Client: The target is a DUF6998 domain-containing protein from unclassified Chloroflexota, possibly just one domain of it: MPGFDFSHQTDNELLATYSELMEELRQRQVIRTNNNPVADYAEKVAIESLNLSAVGKEQKGFDAVDRKGRKYQIKGRRLTRHNSSRQLGVIRNLDERLFDYLIAVIFDEAFGVKEIWQIPQAFVTRYATLSQHQNGHIFFADPNTLTTGKGVTRIL

The starting design is an 86-residue minibinder: NSSSSSGAEEAENQAFIEYLERILKQLLKDMAKVMKELAEILAEGAASGGMTKELKEDYEEYKDQFAMIMELYEYAYGKKEKALAQ

Co-folded model of the target and the binder:
Amino acid sequence: MPGFDFSHQTDNELLATYSELMEELRQRQVIRTNNNPVADYAEKVAIESLNLSAVGKEQKGFDAVDRKGRKYQIKGRRLTRHNSSRQLGVIRNLDERLFDYLIAVIFDEAFGVKEIWQIPQAFVTRYATLSQHQNGHIFFADPNTLTTGKGVTRIL
Amino acid sequence: NSSSSSGAEEAENQAFIEYLERILKQLLKDMAKVMKELAEILAEGAASGGMTKELKEDYEEYKDQFAMIMELYEYAYGKKEKALAQ
């Protein structure tokens, strides 16, 4: 928010403003909860961009489907001045092949959509690293690798 | 055609090695950041005459983060060594 000066507000006033902003976004259905705007907004962006249908949260291993029944898991990452890591959230049960594609939505600090990648499950499986601590696999949405990745498509 | 496939496999292996090198660099940066957070928590505890319950909980959380980053580093490093041996 360029030009905005928060220096005269207390910590509690800032948190109250944050809460009001998150509730407005929830009412607009940009996010579903007030606690994970990156993940929720990534789902909204991916579904709209690829013309997908959302599935219920009880569905294991994917977030959306297309007209042909292909299954999509959606991960979002916001890049900030303090953390530009491309590490995505943990992928559970990767070996079960529960999705056909991973959609990685990359935001800039201001929540502008910077990149959308459609990544085949086989590519994710080859490139992901195991984390026993997190009981799953970690994928890094590295643009240099994704640009030439077999079957990888850049949507945006 | 196996010779076409062989050339594509070498290029894909090289791309994988380069990916792992970038991942390893990022993981080292992540480790340094977590170590800095741990040092800041210890300094705050010393300045306050001891660690509060909140500081102790934060310290344990960053220690867990460090362990997770080290696990990823070791896994990625092992995969890179295996790919180079091919």

Where do they meet?

Consultant: Mainly along the target's stretch from Arg126 to Thr145, and at the loop around Asn83 and Ser85. The binder's first helix lies against target Tyr127, Phe140, Asp142 and Thr145, while its second meets Thr129 through Gln134, plus Ile138. All structures here are computer models, and the effects on binding are predicted from those models, not measured.

Client: Take the starting design as the reference, meaning the best so far. What does E12Y/A15L/R22Y do?

Consultant: All three sit on the first helix. Binder Glu12 grazes target Arg126 and Tyr127, and Ala15 grazes Tyr127. Binder Arg22 packs against Asp142, forms a salt bridge with it and hydrogen-bonds to Thr145. The combination is predicted to weaken binding greatly, and no reliable pose emerges. Losing the salt bridge is a plausible cause, but the substitutions cannot be judged separately.

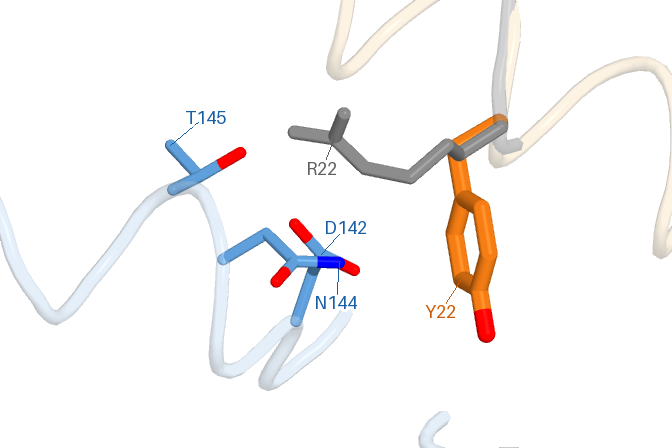
R22Y is overlaid on the reference pose near target Asp142, Asn144 and Thr145, with the old side chain gray, the new one orange and target residues blue. These views use one predicted model apiece and draw its polar contacts as dashes; some don't hold up in repeat predictions, and the text doesn't count them.

Client: And N13Y?

Consultant: Binder Asn13, early in the first helix, only brushes target Arg126. Tyrosine here is predicted to weaken binding sharply, leaving the binder's placement uncertain. So light a contact does not explain that, though the ring may be too bulky.

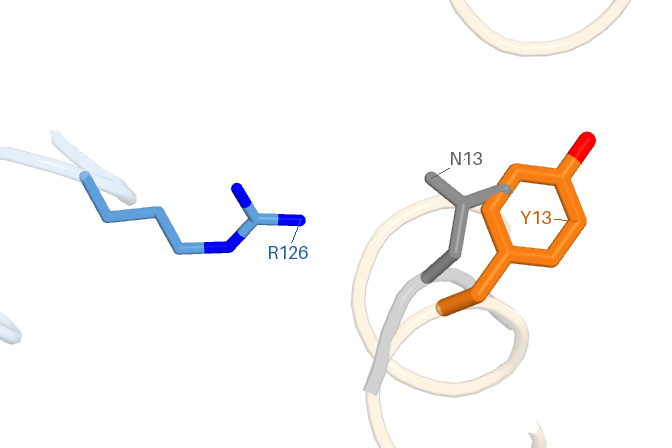
N13Y is overlaid on the reference pose beside target Arg126.

Client: What about Q65D, on the second helix?

Consultant: Binder Gln65 has no lasting contact with the target. Predicted binding is essentially unchanged, and the reference stays. Aspartate makes no steady contact either, so its charge probably goes unfelt.

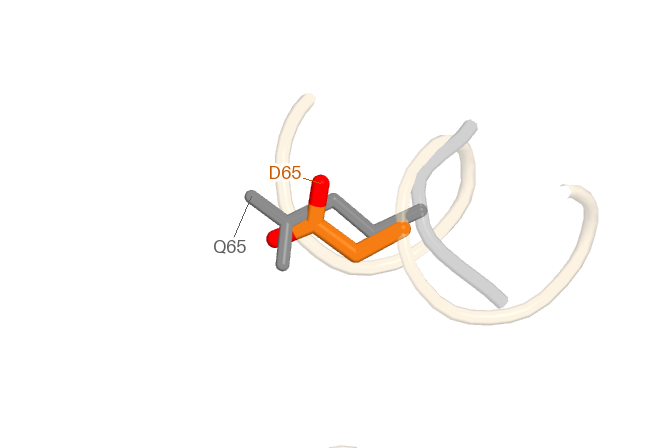
Q65D is shown with no target residue close enough to draw.

Client: How does Y19M/K33L/L72E fare?

Consultant: On the first helix, binder Tyr19 packs against target Tyr127, Phe140, Asp142 and Thr145 and hydrogen-bonds to the Phe140 backbone, while Lys33 skims His82 and Asn83. On the second, Leu72 rests on target Thr129 and Ile138. Together the substitutions are predicted to weaken binding severely, with no dependable pose. Methionine cannot supply the tyrosine's hydroxyl, and glutamate brings charge to a largely nonpolar contact, but any of the three could contribute.

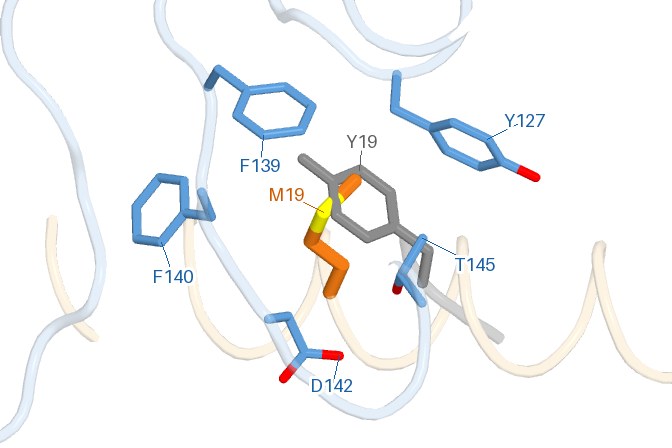
Y19M is shown with target Tyr127, Phe139, Phe140, Asp142 and Thr145.

Client: What happens with Y19W alone?

Consultant: This replaces the same binder tyrosine, with its broad packing and its bond to the target's Phe140 backbone. Tryptophan is predicted to weaken binding greatly, and the complex has no trustworthy arrangement. Being aromatic appears insufficient: the site probably suits tyrosine's shape and hydroxyl, which both tryptophan and methionine lack.

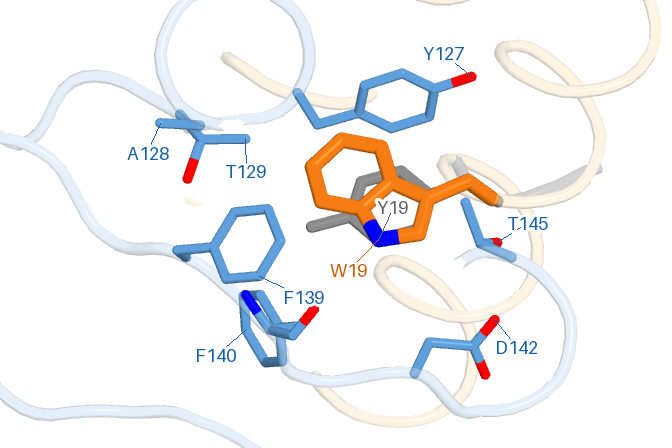
Y19W is overlaid on the reference pose among target Tyr127, Ala128, Thr129, Phe139, Phe140, Asp142 and Thr145.

Client: What does M68S change?

Consultant: Binder Met68, on the second helix, lies against target His133 and Gln134. Serine leaves predicted binding about the same and is not carried forward. It still packs on His133 and now hydrogen-bonds to Gln134, so a polar contact may make up for the lost bulk along this polar loop.

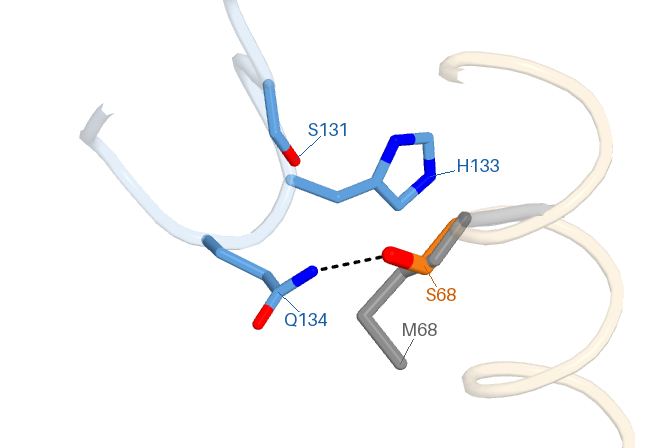
M68S is shown with target Ser131, His133 and Gln134.

Client: And K33R?

Consultant: Binder Lys33 has only glancing contact with the target loop at His82 and Asn83. Arginine is predicted to strengthen binding, and this design becomes the reference. Arg33 packs against Asn83, probably because its broad, flat guanidinium group offers more surface than lysine's tip while keeping the positive charge.

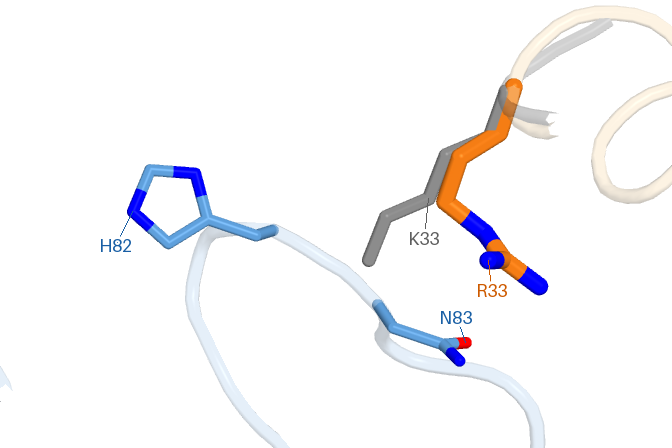
K33R is shown near target His82 and Asn83, with the old binder overlaid on the new pose.

Client: With Arg33 in place, what does E71M do?

Consultant: Binder Glu71, on the second helix, packs along target Ser131, Gln132 and His133. It hydrogen-bonds to Ser131 and His133, and to the backbone of Gln132 and His133. The substitution is predicted to weaken binding drastically, and no convincing pose remains. Methionine has similar length but cannot replace a carboxylate as a hydrogen-bond acceptor, which likely leaves the loop's donors without a partner.

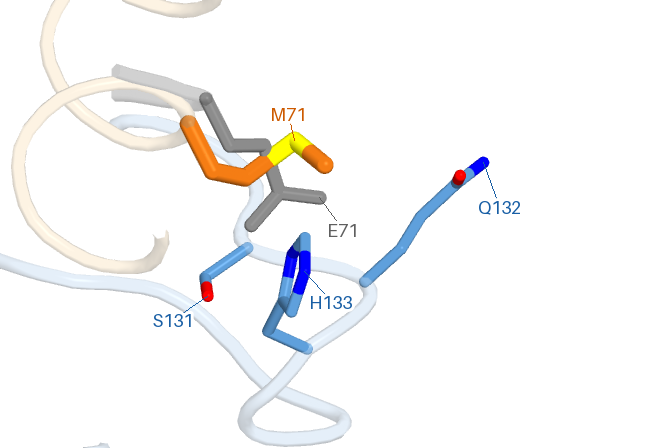
E71M is overlaid on the reference pose beside target Ser131, Gln132 and His133.

Client: How about E12D?

Consultant: In this reference, binder Glu12 lightly touches target Arg126, Tyr127 and Lys150. The prediction shows no real change in binding, so glutamate stays. The shorter aspartate still brushes Arg126 and Tyr127, and keeping a negative charge at a loose contact presumably disturbs little.

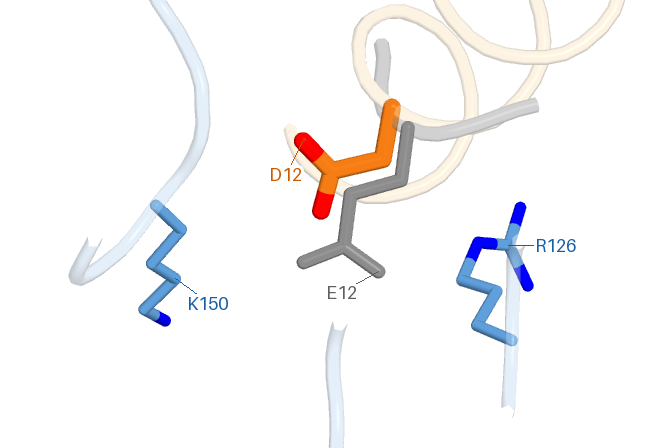
E12D is shown with target Arg126 and Lys150.

Client: What about F16I?

Consultant: Binder Phe16, on the first helix, packs against the ring of target Tyr127. Isoleucine is predicted to weaken binding heavily, with no well-defined pose. It is still hydrophobic, but its shorter, branched side chain probably cannot reproduce the fit of a flat phenyl ring.

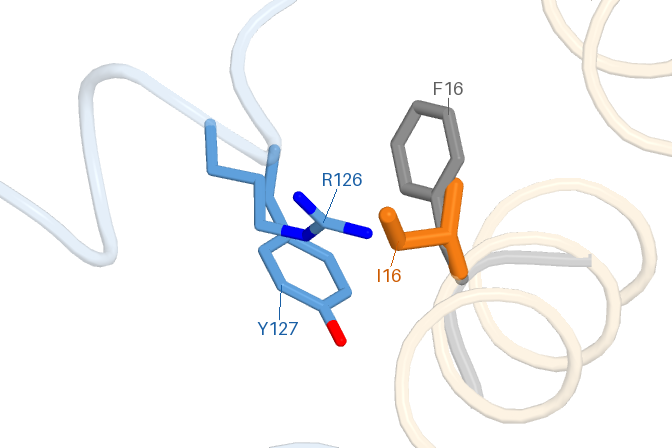
F16I is overlaid on the reference pose beside target Arg126 and Tyr127.

Client: And G45A?

Consultant: Binder Gly45 lies far along the first helix, without steady target contact. Predicted binding holds level, and the reference is kept. Alanine generally suits helices better than glycine, but it too stays clear of the target.

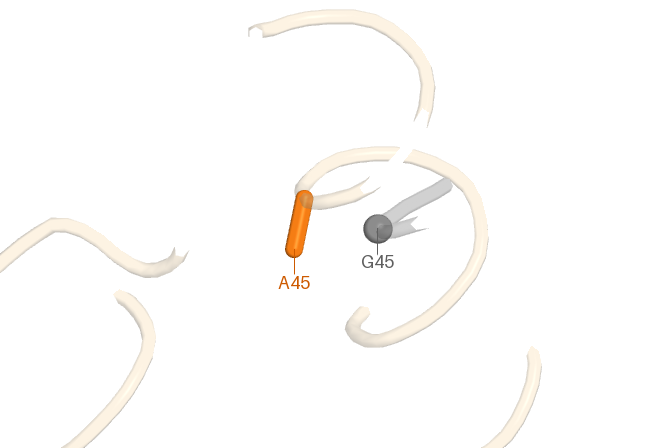
G45A is shown with no target residue within drawing range.

Client: What does R33L do?

Consultant: It removes the binder arginine that packs on target Asn83. This is predicted to weaken binding by a wide margin. Leu33 only grazes His82, and binder Tyr19 loses its hydrogen bond to the target's Phe140 backbone, hinting at a wider shift. Taken with lysine and arginine, this suggests the loop prefers a long, positively charged partner.

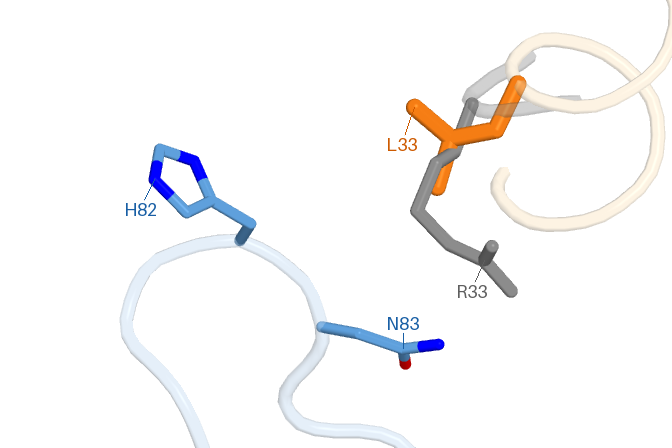
R33L is shown with target His82 and Asn83.

Client: How does K79R fare?

Consultant: Binder Lys79, late in the second helix, hydrogen-bonds to the backbone of target Ala128 in the reference. The substitution is predicted to strengthen binding and joins Arg33 in the new reference. Arg79 bonds to the backbone of Arg126, Tyr127 and Ala128, and also to Thr129. Its spread of hydrogen-bond donors can probably serve several carbonyls at once, which lysine's single amino group does less readily.

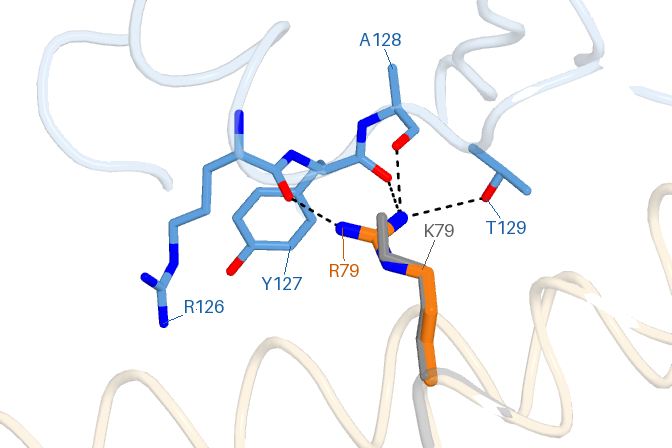
K79R is shown with target Arg126, Tyr127, Ala128 and Thr129.

Client: What comes of A15L/L20Q/E71D?

Consultant: On the first helix, binder Ala15 skims target Tyr127, and Leu20 has no steady contact. Binder Glu71 holds its hydrogen bonds to the target's Ser131 to His133 loop. Overall, predicted binding is about unchanged, so none of these is adopted here.

Leu15 packs on target Thr145, Gln20 brushes Tyr127 and Thr129, and binder Phe16 gains packing on Arg126. Asp71 keeps the bonds to Ser131 and the loop backbone, but loses the packing and the bond to the His133 side chain. Binder Arg33 also loses its packing on Asn83, and Arg79 its bond to Thr129. Gains and losses may cancel, and the retained carboxylate probably explains why aspartate is tolerated where methionine is not.

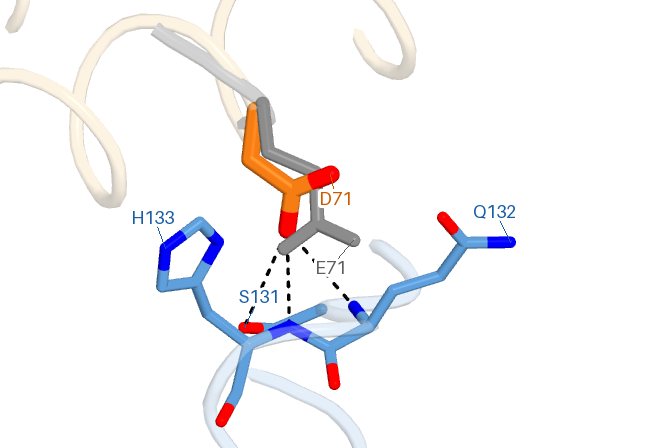
E71D is shown with target Ser131, Gln132 and His133.

Client: And A15L/L20Q/Y75L?

Consultant: Binder Ala15 and Leu20 again start with little or no target contact. In the current reference, Tyr75 on the second helix packs against target Leu130 and Gln132 and hydrogen-bonds to Gln132. This set is predicted to strengthen binding, and all three substitutions enter the reference.

Leu15 packs on target Thr145, Leu75 settles against Thr129, and Gln20 has no steady contact. Binder Glu12 gains a salt bridge with Arg126 and a hydrogen bond to Tyr127. The leucines may fit well against the threonines' methyl groups and help seat the helices. Still, no substitution earns the credit alone, since this design differs from the previous one at both 71 and 75.

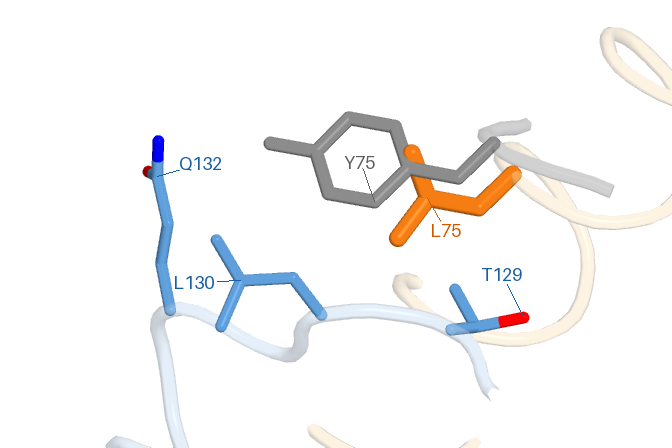
Y75L is shown with target Thr129, Leu130 and Gln132.

Client: What does F16W do?

Consultant: Binder Phe16 now packs on both Arg126 and Tyr127 of the target. Tryptophan is predicted to weaken binding greatly. It touches the same residues, but binder Leu15 loses its packing on Thr145, Tyr19 its bond to the Phe140 backbone, and Arg79 its bond to the Arg126 backbone. The larger ring system may push its neighbours out of position. Alongside the isoleucine result, this points to a close fit for phenylalanine.

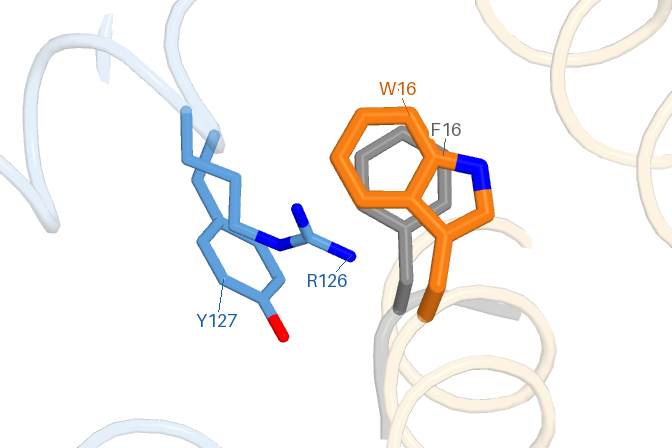
F16W is shown with target Arg126 and Tyr127.

Client: And I23W?

Consultant: Binder Ile23, on the first helix, packs against target Phe140. The substitution is predicted to weaken binding severely, and the binder finds no reliable placement. There is probably too little room there for an indole.

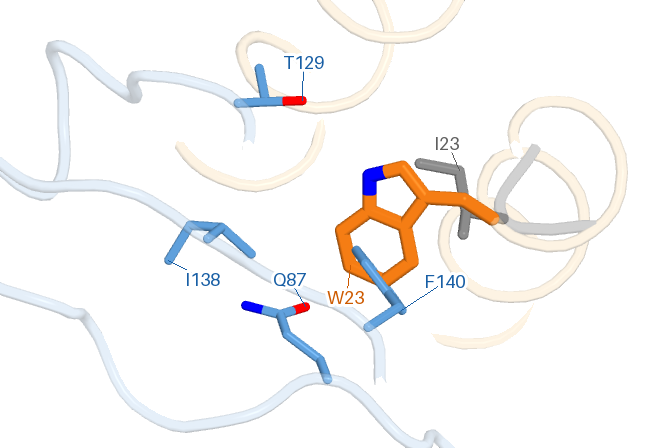
I23W is overlaid on the reference pose among target Gln87, Thr129, Ile138 and Phe140.

Client: Which design comes out best overall?

Consultant: The one carrying A15L/L20Q/K33R/Y75L/K79R. It is predicted to bind far more strongly than the start, with a confidently modelled interface. Its sequence is: NSSSSSGAEEAENQLFIEYQERILKQLLKDMARVMKELAEILAEGAASGGMTKELKEDYEEYKDQFAMIMELYELAYGRKEKALAQ

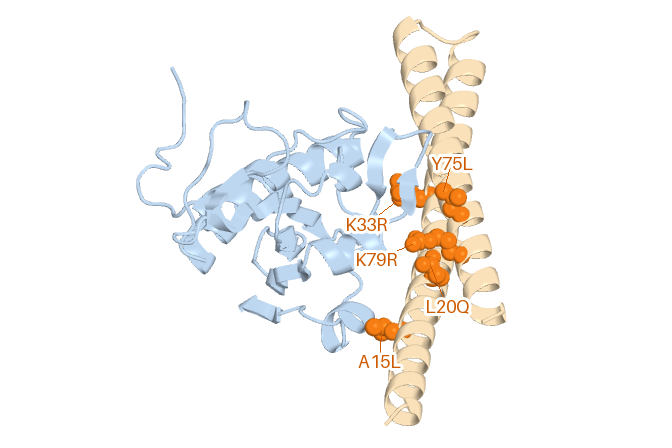
The whole final complex has the target in pale blue and the binder in pale orange, with side chains that differ from the start as orange spheres.

Client: So what does this target want from a binder?

Consultant: The predictions favor a closely fitted core over target Tyr127 and Phe140: phenylalanine at binder position 16, tyrosine at 19 and a compact aliphatic side chain such as isoleucine at 23. Binder Leu27 and Leu72 extend the packing to Phe140, Thr129 and Ile138. Leucines at 15 and 75 meet target Thr145 and Thr129, though they are supported only as part of a set.

Around that core, the models favor a carboxylate at binder position 71 for the Ser131 to His133 loop, arginine at 79 for the backbone from Arg126 to Ala128, and arginine at 33 for Asn83. Binder Arg22 and Glu12 form salt bridges with target Asp142 and Arg126, though neither bridge's value is isolated. Positions 45, 65 and 68 tolerate the substitutions tried, with no predicted gain.

The predictions argue against tryptophan at 16, 19 or 23, isoleucine at 16, tyrosine at 13, and nonpolar replacements at 33 or 71.